# An antibody Fv against a Ligilactobacillus head-tail adaptor protein

The antibody covered a surface of the Ligilactobacillus head-tail adaptor protein made mostly of strands, with helix and loop residues at its margins. Charged side chains shared this surface with a tryptophan.

Target: MVKGLNPARMRKRADFGRLASIGKVNPNTGKAIQGFVADFSIWYGDYTLTLSQRLAYHGLDESLARVIFIRHNTKVTEMYKVQLEGKLYDIQEIQADDGLTADGFDLIALKKVKISGK

Starting design: VH: QVQLQQSGPRLVRPSQTLSLTCAISGDSVTSDFVQWSWIRQSPSRGLEWLGRTTIDDEDSDDYAVSVKSRITVNPDTSRNQFTLQLNSVTPEDTALYYCARFRVDDDDGINAFDYWGQGTLVTVSS VL: QSALTQPASVSGSPGQSITISCTGTSSDIGSFNDVSWYQQHPDKAPKVLLYEVSKRPSGVSSRFSGSKSGNTASLTISGLQAEDQADYHCSSYAGNNKYVFGGGTKLTVL

Co-folded model of the target and the binder:
């Protein structure tokens, strides 16, 4: 069996949040400038897709950017935007662990999102 | 239970390589959910994280930007220790150097530097 | 530049309570509950006092407590004792895999 999870690779934090006002205003219009506002963070590792998984994603959804794993955490839902290494992503899918092992890792498939303006 | 014992020279000449060792007892340099780190302290800069052991040689965030071009932090599994090498030192690298364990958040982790070595004052001078 | 701001020094008399502040921004202390405090006596390594704002590791006296409000975290030492005279450092996660330290606060017990 091939294992794509290496807990030692959980060396960075994923910031979960939303787009909201960042407390700045456009000096020309006076309107609030939108940006990413974090609500919480969780340690993550990159997940290496198997060949069959890669072919399935490549053939069906070219917007897929990354798959990451986290320890099972019920706060994480598909409503969040995720910041990784300064880049913003939408959650495409969460494959939650079903509780059969003590490890309890969730896989999160992400697609890249561009923040408008600042 | 966990103890970190530092060793290495206290005087290093400019342009040479600073090399320190941190021996671990009560834990393993290969343990999951911990990061073995080096931190230095000076009166002018306070505490400054330098870097952590690399795993798989893939993570450019293992080192602080300020020293990234000159630093290497390597584990030594056979001796259960890890090392700091800082190349091309200058007098601005004079500091008290600590090794420390950072616990990564999980069910019973702390997300803090919970064990520290005794410190090694390194002077960089002609 | 996003270093945390601590007072350079504070003082108190035995038996009093004192508070050390650690002020950051909405991008660090304001957004995350990942503030830690370290105590450092002269010529010794720092020792963790608090993590996750207010949690104490085993063996740390309940005289040490932590809180945060907005962008400011606070360490409170109640029942001040002579052995509390030390330097105190705060740290916080600052998003995007960055961690920041405060400049440190020297506590003098009068």
């Amino acid at each position: 069996m091939v294992k794509g999870l290496n807990p030692a690779r959980m060396r960075k934090r994923a910031d979960f949040g939303r787009l909201a006002s960042i407390g700045k205003v456009n000096p020309n219009t006076g309107k609030a400038i939108q940006g990413f506002v974090a609500d919480f963070s969780i340690w993550y590792g990159d997940y290496t897709l198997t060949l069959s998984q890669r072919l399935a994603y490549h053939g069906l959804d070219e917007s897929l950017a990354r798959v990451i794993f986290i320890r099972h955490n019920t706060k994480v839902t598909e409503m969040y935007k995720v910041q990784l290494e300064g880049k913003l992503y939408d959650i495409q899918e969460i494959q939650a662990d079903d509780g059969l092992t003590a490890d309890g890792f969730d896989l999160i498939a992400l697609k890249k999102v561009k923040i408008s303006g600042k | 239970q966990v103890q970190l014992q530092q060793s290495g020279p206290r005087l290093v000449r400019p342009s040479q390589t600073l090399s320190l060792t941190c021996a671990i007892s009560g834990d393993s340099v290969t343990s999951d959910f911990v990061q073995w780190s080096w931190i230095r302290q000076s009166p002018s800069r306070g505490l400054e994280w330098l870097g952590r052991t690399t795993i798989d040689d893939e993570d450019s965030d293992d080192y602080a930007v300020s020293v990234k071009s000159r630093i290497t932090v390597n584990p030594d599994t056979s001796r259960n220790q890890f090392t700091l090498q800082l190349n091309s030192v200058t007098p601005e690298d004079t500091a008290l150097y600590y090794c420390a364990r950072f616990r990564v958040d999980d069910d019973d982790g702390i997300n803090a530097f919970d064990y520290w070595g005794q410190g090694t004052l390194v002077t960089v001078s002609s | 530049q996003s270093a945390l701001t601590q007072p350079a020094s504070v003082s108190g008399s035995p038996g009093q309570s004192i508070t050390i502040s650690c002020t950051g921004t909405s991008s660090d202390i304001g957004s995350f509950n990942d503030v830690s405090w370290y105590q450092q006596h002269p010529d010794k390594a720092p020792k963790v006092l608090l993590y996750e704002v207010s949690k104490r590791p085993s063996g740390v006296s309940s005289r040490f407590s932590g809180s945060k409000s907005g962008n400011t975290a606070s360490l409170t030492i109640s029942g001040l004792q002579a052995e509390d005279q030390a330097d105190y450092h705060c740290s916080s996660y600052a998003g995007n895999n960055k961690y920041v330290f405060g400049g440190g606060t020297k506590l003098t017990v009068l």

All structures and outcomes here were computed, and none was measured in a laboratory. Numbering runs sequentially along each chain and follows no antibody scheme.

In the starting model, CDR-H1 lay against target P7 and R71, CDR-H2 faced target R11 and K12, and CDR-H3 gathered around target W43. The light chain covered target R13, D15 and the stretch from A38 to S41. Each mutant was made from the best design so far and compared with it.

## The light chain and the charged strand

Light-chain N96H greatly weakened predicted binding. The asparagine had rested against target E85, with hydrogen bonds to the backbone of target G86 and, through its own backbone, to target D15. The mutant could not be placed reliably, but a histidine ring may fit this loop less well than a small amide.

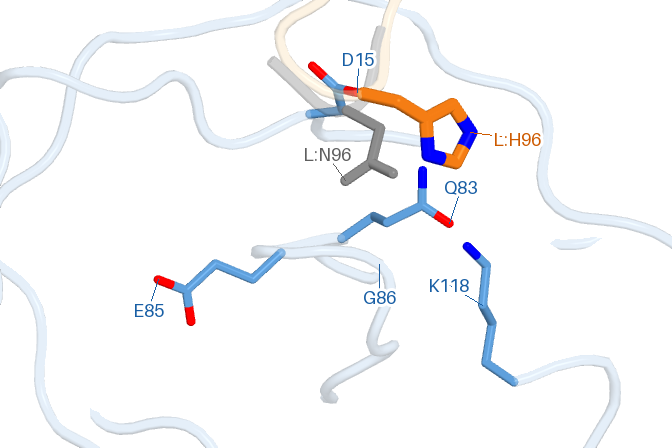
Light-chain N96H near target D15, E85 and G86, with the old side chain gray, the new one orange and target residues blue. Throughout, dashed lines are the polar contacts of just the one model drawn; the text follows the consensus of the predictions, so the two can differ.

With heavy-chain D59V + light-chain N97D, predicted affinity fell sharply. Heavy-chain D59 had formed a salt bridge with target K12, while light-chain N97 lay against that lysine and hydrogen-bonded to the target R13 backbone. Valine has no charge and the aspartate side chain cannot donate a hydrogen bond, so either change could have been responsible.

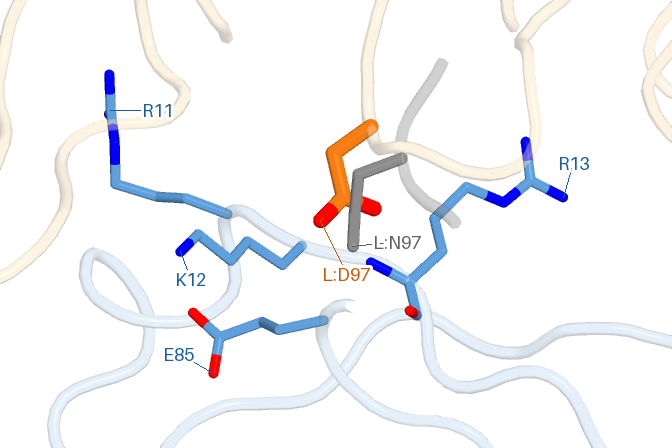
Light-chain N97D, overlaid on the earlier pose, near target K12 and R13.

The light-chain D34Y mutant was predicted to bind far more weakly, and gave no dependable bound model. The aspartate had paired with target R13. Losing that salt bridge, adding a bulky ring, or both probably explained the drop.

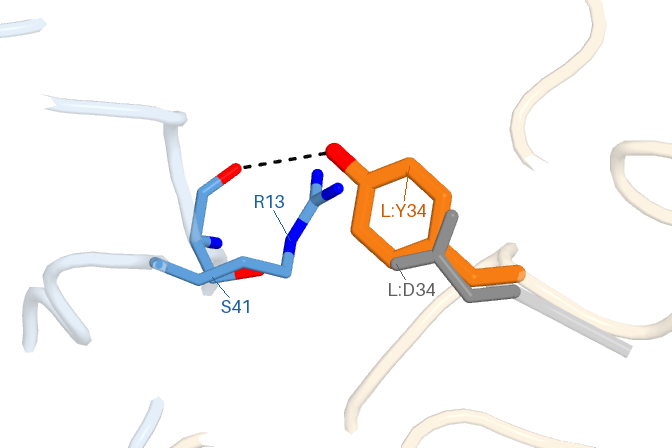
Light-chain D34Y beside target R13 and S41.

Heavy-chain D32G + light-chain Y99G decreased the expected affinity. Heavy-chain D32 had only grazed target P7 and A8, whereas light-chain Y99 had leaned on target W43. Lost aromatic packing was a plausible cause, although either glycine might also have loosened its loop.

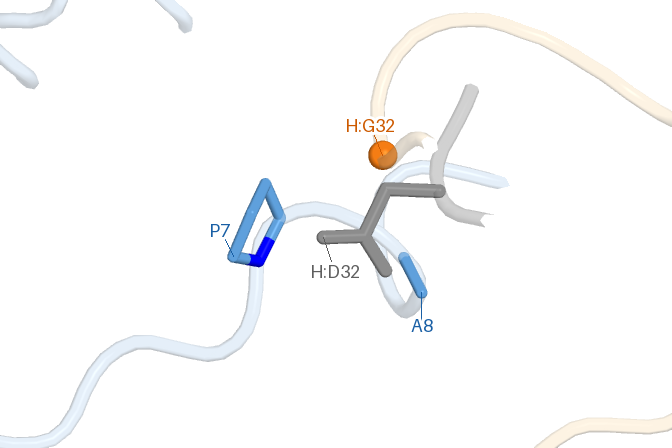
Heavy-chain D32G beside target P7 and A8.

For heavy-chain D59P + light-chain F32Y, the prediction was much weaker binding. Proline removed the charge that met target K12 and would constrain the CDR-H2 backbone. Tyrosine added a hydroxyl to a ring seated against target A38, F40 and S41. The two effects could not be separated.

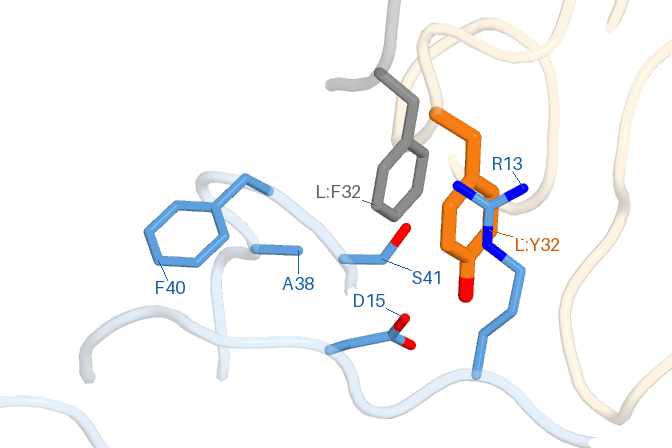
Light-chain F32Y, overlaid on the earlier pose, near target A38, F40 and S41.

With heavy-chain D59Y + light-chain D34W, computed affinity dropped steeply. The aspartates had formed salt bridges with target K12 and R13, respectively. Aromatic rings can interact favorably with positive side chains, but apparently could not stand in for the carboxylates here.

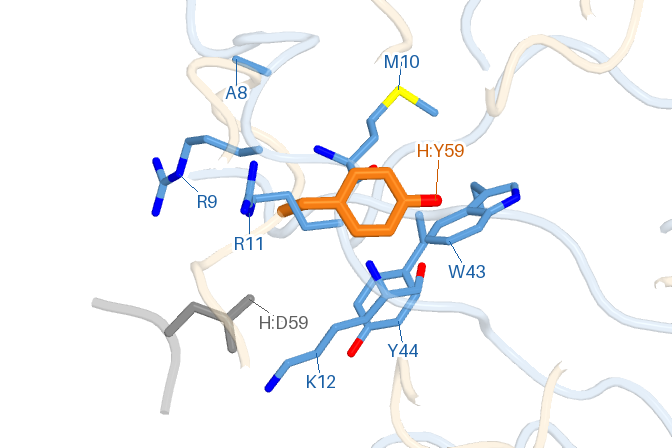
Heavy-chain D59Y, overlaid on the earlier pose, near target R11, K12 and W43.

## Around target R11 and K12

The heavy-chain Q35A + light-chain N97D mutant was modelled as binding far more weakly. Alanine trimmed a glutamine that had only brushed target M10, R11 and W43. Aspartate again replaced the amide facing the target R13 backbone, making it a reasonable suspect, though it was never tested alone.

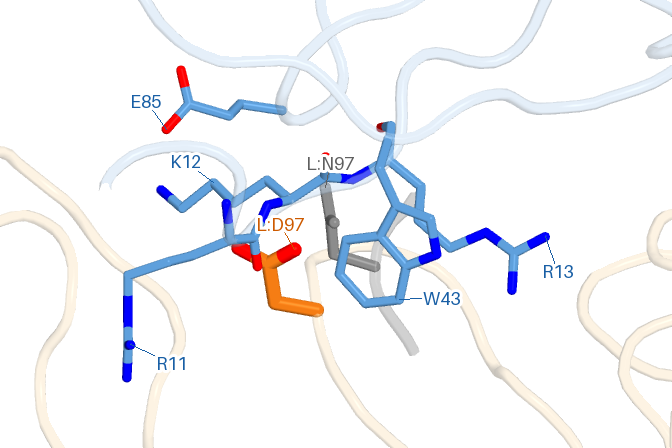
Light-chain N97D, overlaid on the earlier pose, near target K12, R13 and E85.

Heavy-chain Q35M left predicted affinity about the same and was not kept. Methionine settled against target R11 and W43, but heavy-chain R52 and T53 lost their hydrogen bonds to that arginine. Better packing may have been offset by the lost polar contacts.

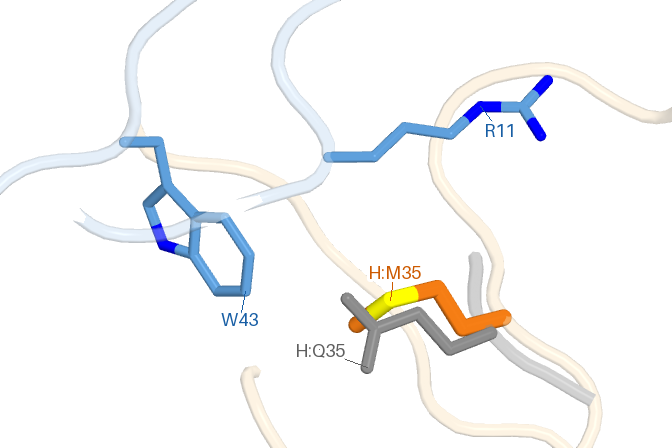
Heavy-chain Q35M near target R11 and W43, with the old binder overlaid on the new pose.

Heavy-chain R52E weakened predicted binding. The original arginine had sat close to the like charge of target R11, yet it had also packed against that residue and hydrogen-bonded to its backbone. Glutamate offered an opposite charge but is shorter and cannot donate such a bond. It may also have been repelled within an already acidic loop.

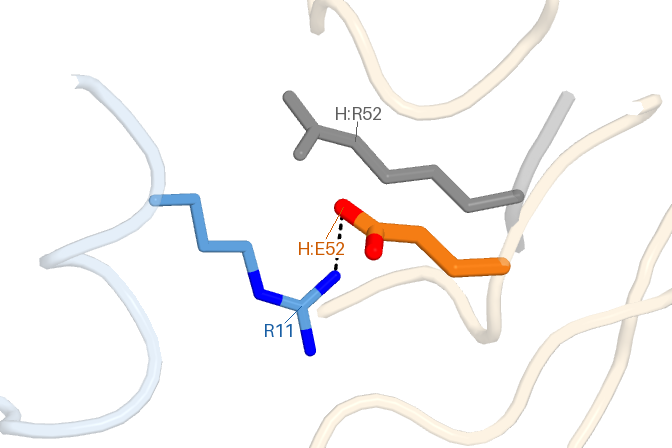
Heavy-chain R52E beside target R11.

With heavy-chain Q35Y + D59V, expected affinity decreased greatly. Tyrosine introduced a rigid ring near target M10, R11 and W43, where flexible methionine had been tolerated, and valine removed a salt bridge to target K12. No trustworthy bound model emerged to show whether crowding or charge mattered more.

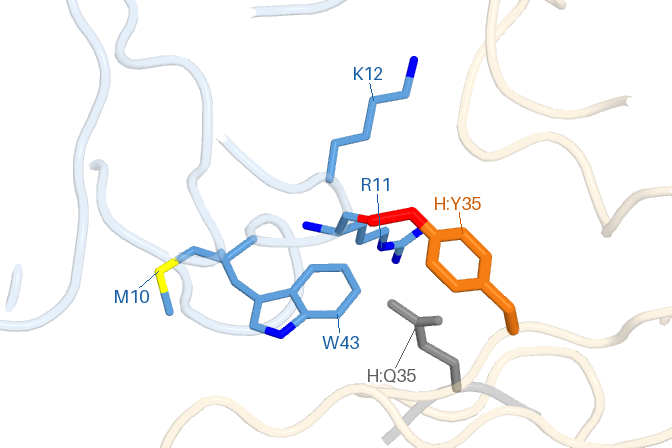
Heavy-chain Q35Y near target M10, R11 and W43.

The light-chain N97Q mutant was predicted to bind more weakly. Glutamine kept the amide but extended it by a methylene group. Together with the aspartate mutants, this suggested that fitting against target K12 and the R13 backbone depended on both the length and the chemistry of asparagine. The starting design remained the best design so far.

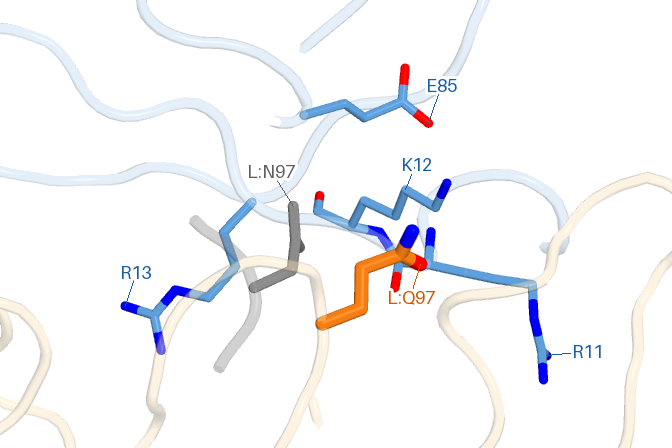
Light-chain N97Q, overlaid on the earlier pose, near target K12 and R13.

## The heavy-chain loops and target W43

Heavy-chain D56G + D105G greatly increased predicted affinity, and both substitutions were carried forward. The aspartates had made only glancing contact with target R9 and W43, respectively, and neither glycine added a contact. Elsewhere, heavy-chain F33 gained packing against target A8 and heavy-chain D62 a salt bridge with target K12, while heavy-chain R52 and T53 lost their hydrogen bonds to target R11. These exchanges did not clearly explain so large a gain. Greater backbone freedom or less repulsion within the acidic loops may have helped, and neither substitution could be credited alone.

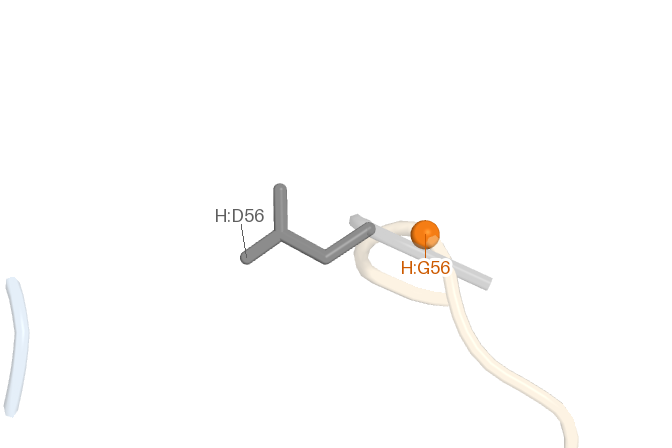
Heavy-chain D56G, with the old binder overlaid on the new pose and no target residue near enough to draw.

For heavy-chain F102N + light-chain G95R, modelled binding was much weaker, and the pair was dropped. Asparagine removed a ring that had lain against target W43. Arginine added a long side chain where glycine had just reached target D15. Any attraction to that acid was presumably outweighed by crowding or by the missing ring.

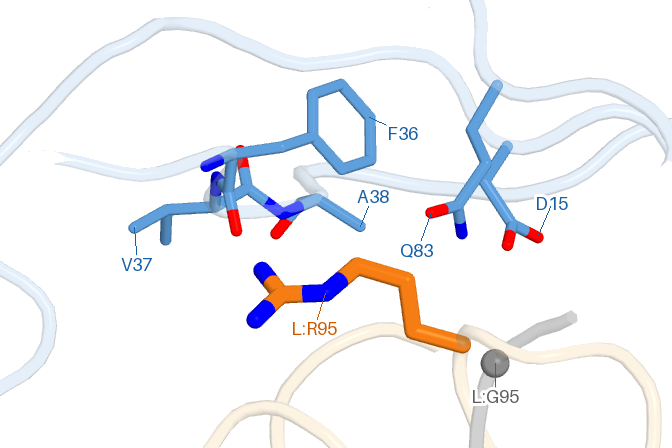
Light-chain G95R, overlaid on the earlier pose, near target D15, F36 and A38.

With heavy-chain V104F, predicted affinity increased, making this the best design so far. Valine had contacted only target W43, whereas phenylalanine also reached target M10 and R11, probably filling space the smaller residue had left open. Heavy-chain I55 also gained a backbone hydrogen bond to target R11, and heavy-chain D107 a salt bridge with target R71.

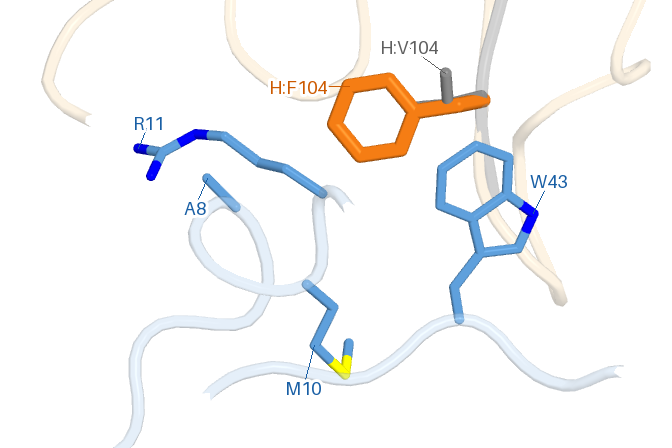
Heavy-chain V104F near target M10, R11 and W43.

## CDR-L1 and target A38 to S41

The heavy-chain F104S + light-chain F32R mutant was expected to bind far more weakly. The binder shifted, and serine kept contact with target W43 but lost M10 and R11. Arginine formed a salt bridge with target D15 in place of the ring's packing across target D15, A38, F40 and S41. The new charge pair apparently could not make up for removing both rings.

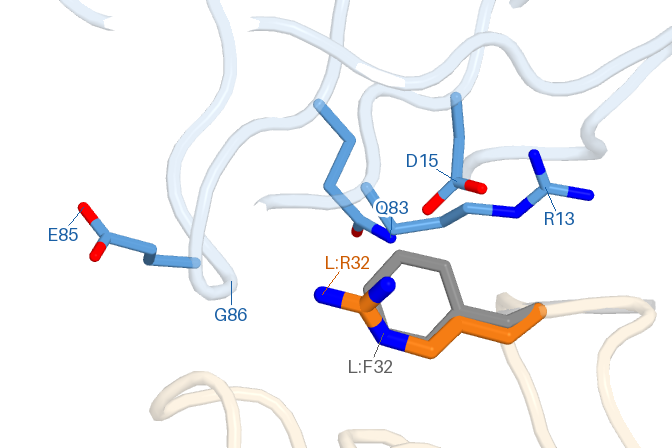
Light-chain F32R near target R13 and D15, with the old binder overlaid on the new pose.

Light-chain F32H + D34Y sharply decreased computed affinity and left the binding position uncertain. Histidine offered target A38, F40 and S41 a smaller, more polar ring, while tyrosine removed the salt bridge to target R13. Since light-chain D34Y alone had caused a large predicted loss, the histidine's share was unknown.

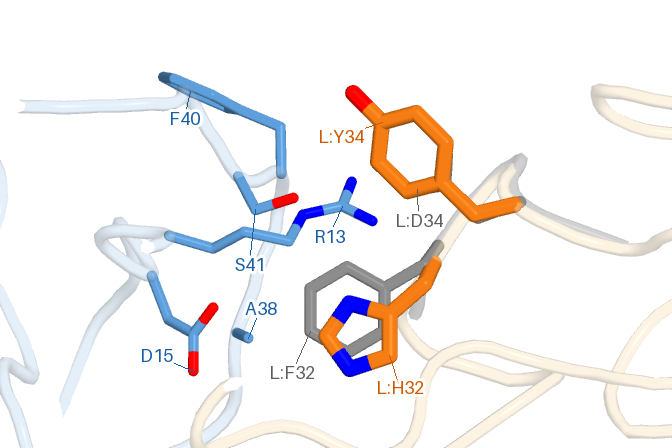
Light-chain F32H + D34Y, overlaid on the earlier pose, near target R13, A38, F40 and S41.

## The whole interface

The best design overall carried heavy-chain D56G + V104F + D105G and an unchanged light chain. It was predicted to bind far better than the start, with moderate confidence in its modelled interface.

Final design: VH: QVQLQQSGPRLVRPSQTLSLTCAISGDSVTSDFVQWSWIRQSPSRGLEWLGRTTIGDEDSDDYAVSVKSRITVNPDTSRNQFTLQLNSVTPEDTALYYCARFRFGDDDGINAFDYWGQGTLVTVSS VL: QSALTQPASVSGSPGQSITISCTGTSSDIGSFNDVSWYQQHPDKAPKVLLYEVSKRPSGVSSRFSGSKSGNTASLTISGLQAEDQADYHCSSYAGNNKYVFGGGTKLTVL

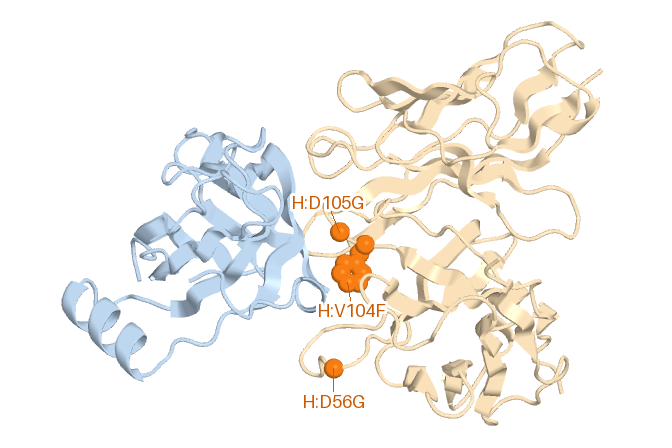
The final complex, with the target pale blue, the binder pale orange and side chains that differ from the start as orange spheres.

The predictions favored aromatic packing around target W43, most clearly from phenylalanine at heavy-chain 104. Paired substitutions gave less direct support for keeping heavy-chain F102 and light-chain Y99, and for light-chain F32 against target A38 to S41. Along the charged strand and neighboring loop, they favored short polar side chains: aspartate at light-chain 34 for target R13, and asparagines at light-chain 96 and 97 for the target backbone. Glycines were preferred, as a pair, to the scarcely engaged aspartates at heavy-chain 56 and 105.

The predictions argued against enlarging those short light-chain residues, exchanging interface rings for small or polar side chains, and reversing the charge of heavy-chain R52 merely because a target arginine lay nearby. Every mutant that replaced heavy-chain D59 also fared poorly, but that change was never isolated, and its salt bridge was absent from the final model.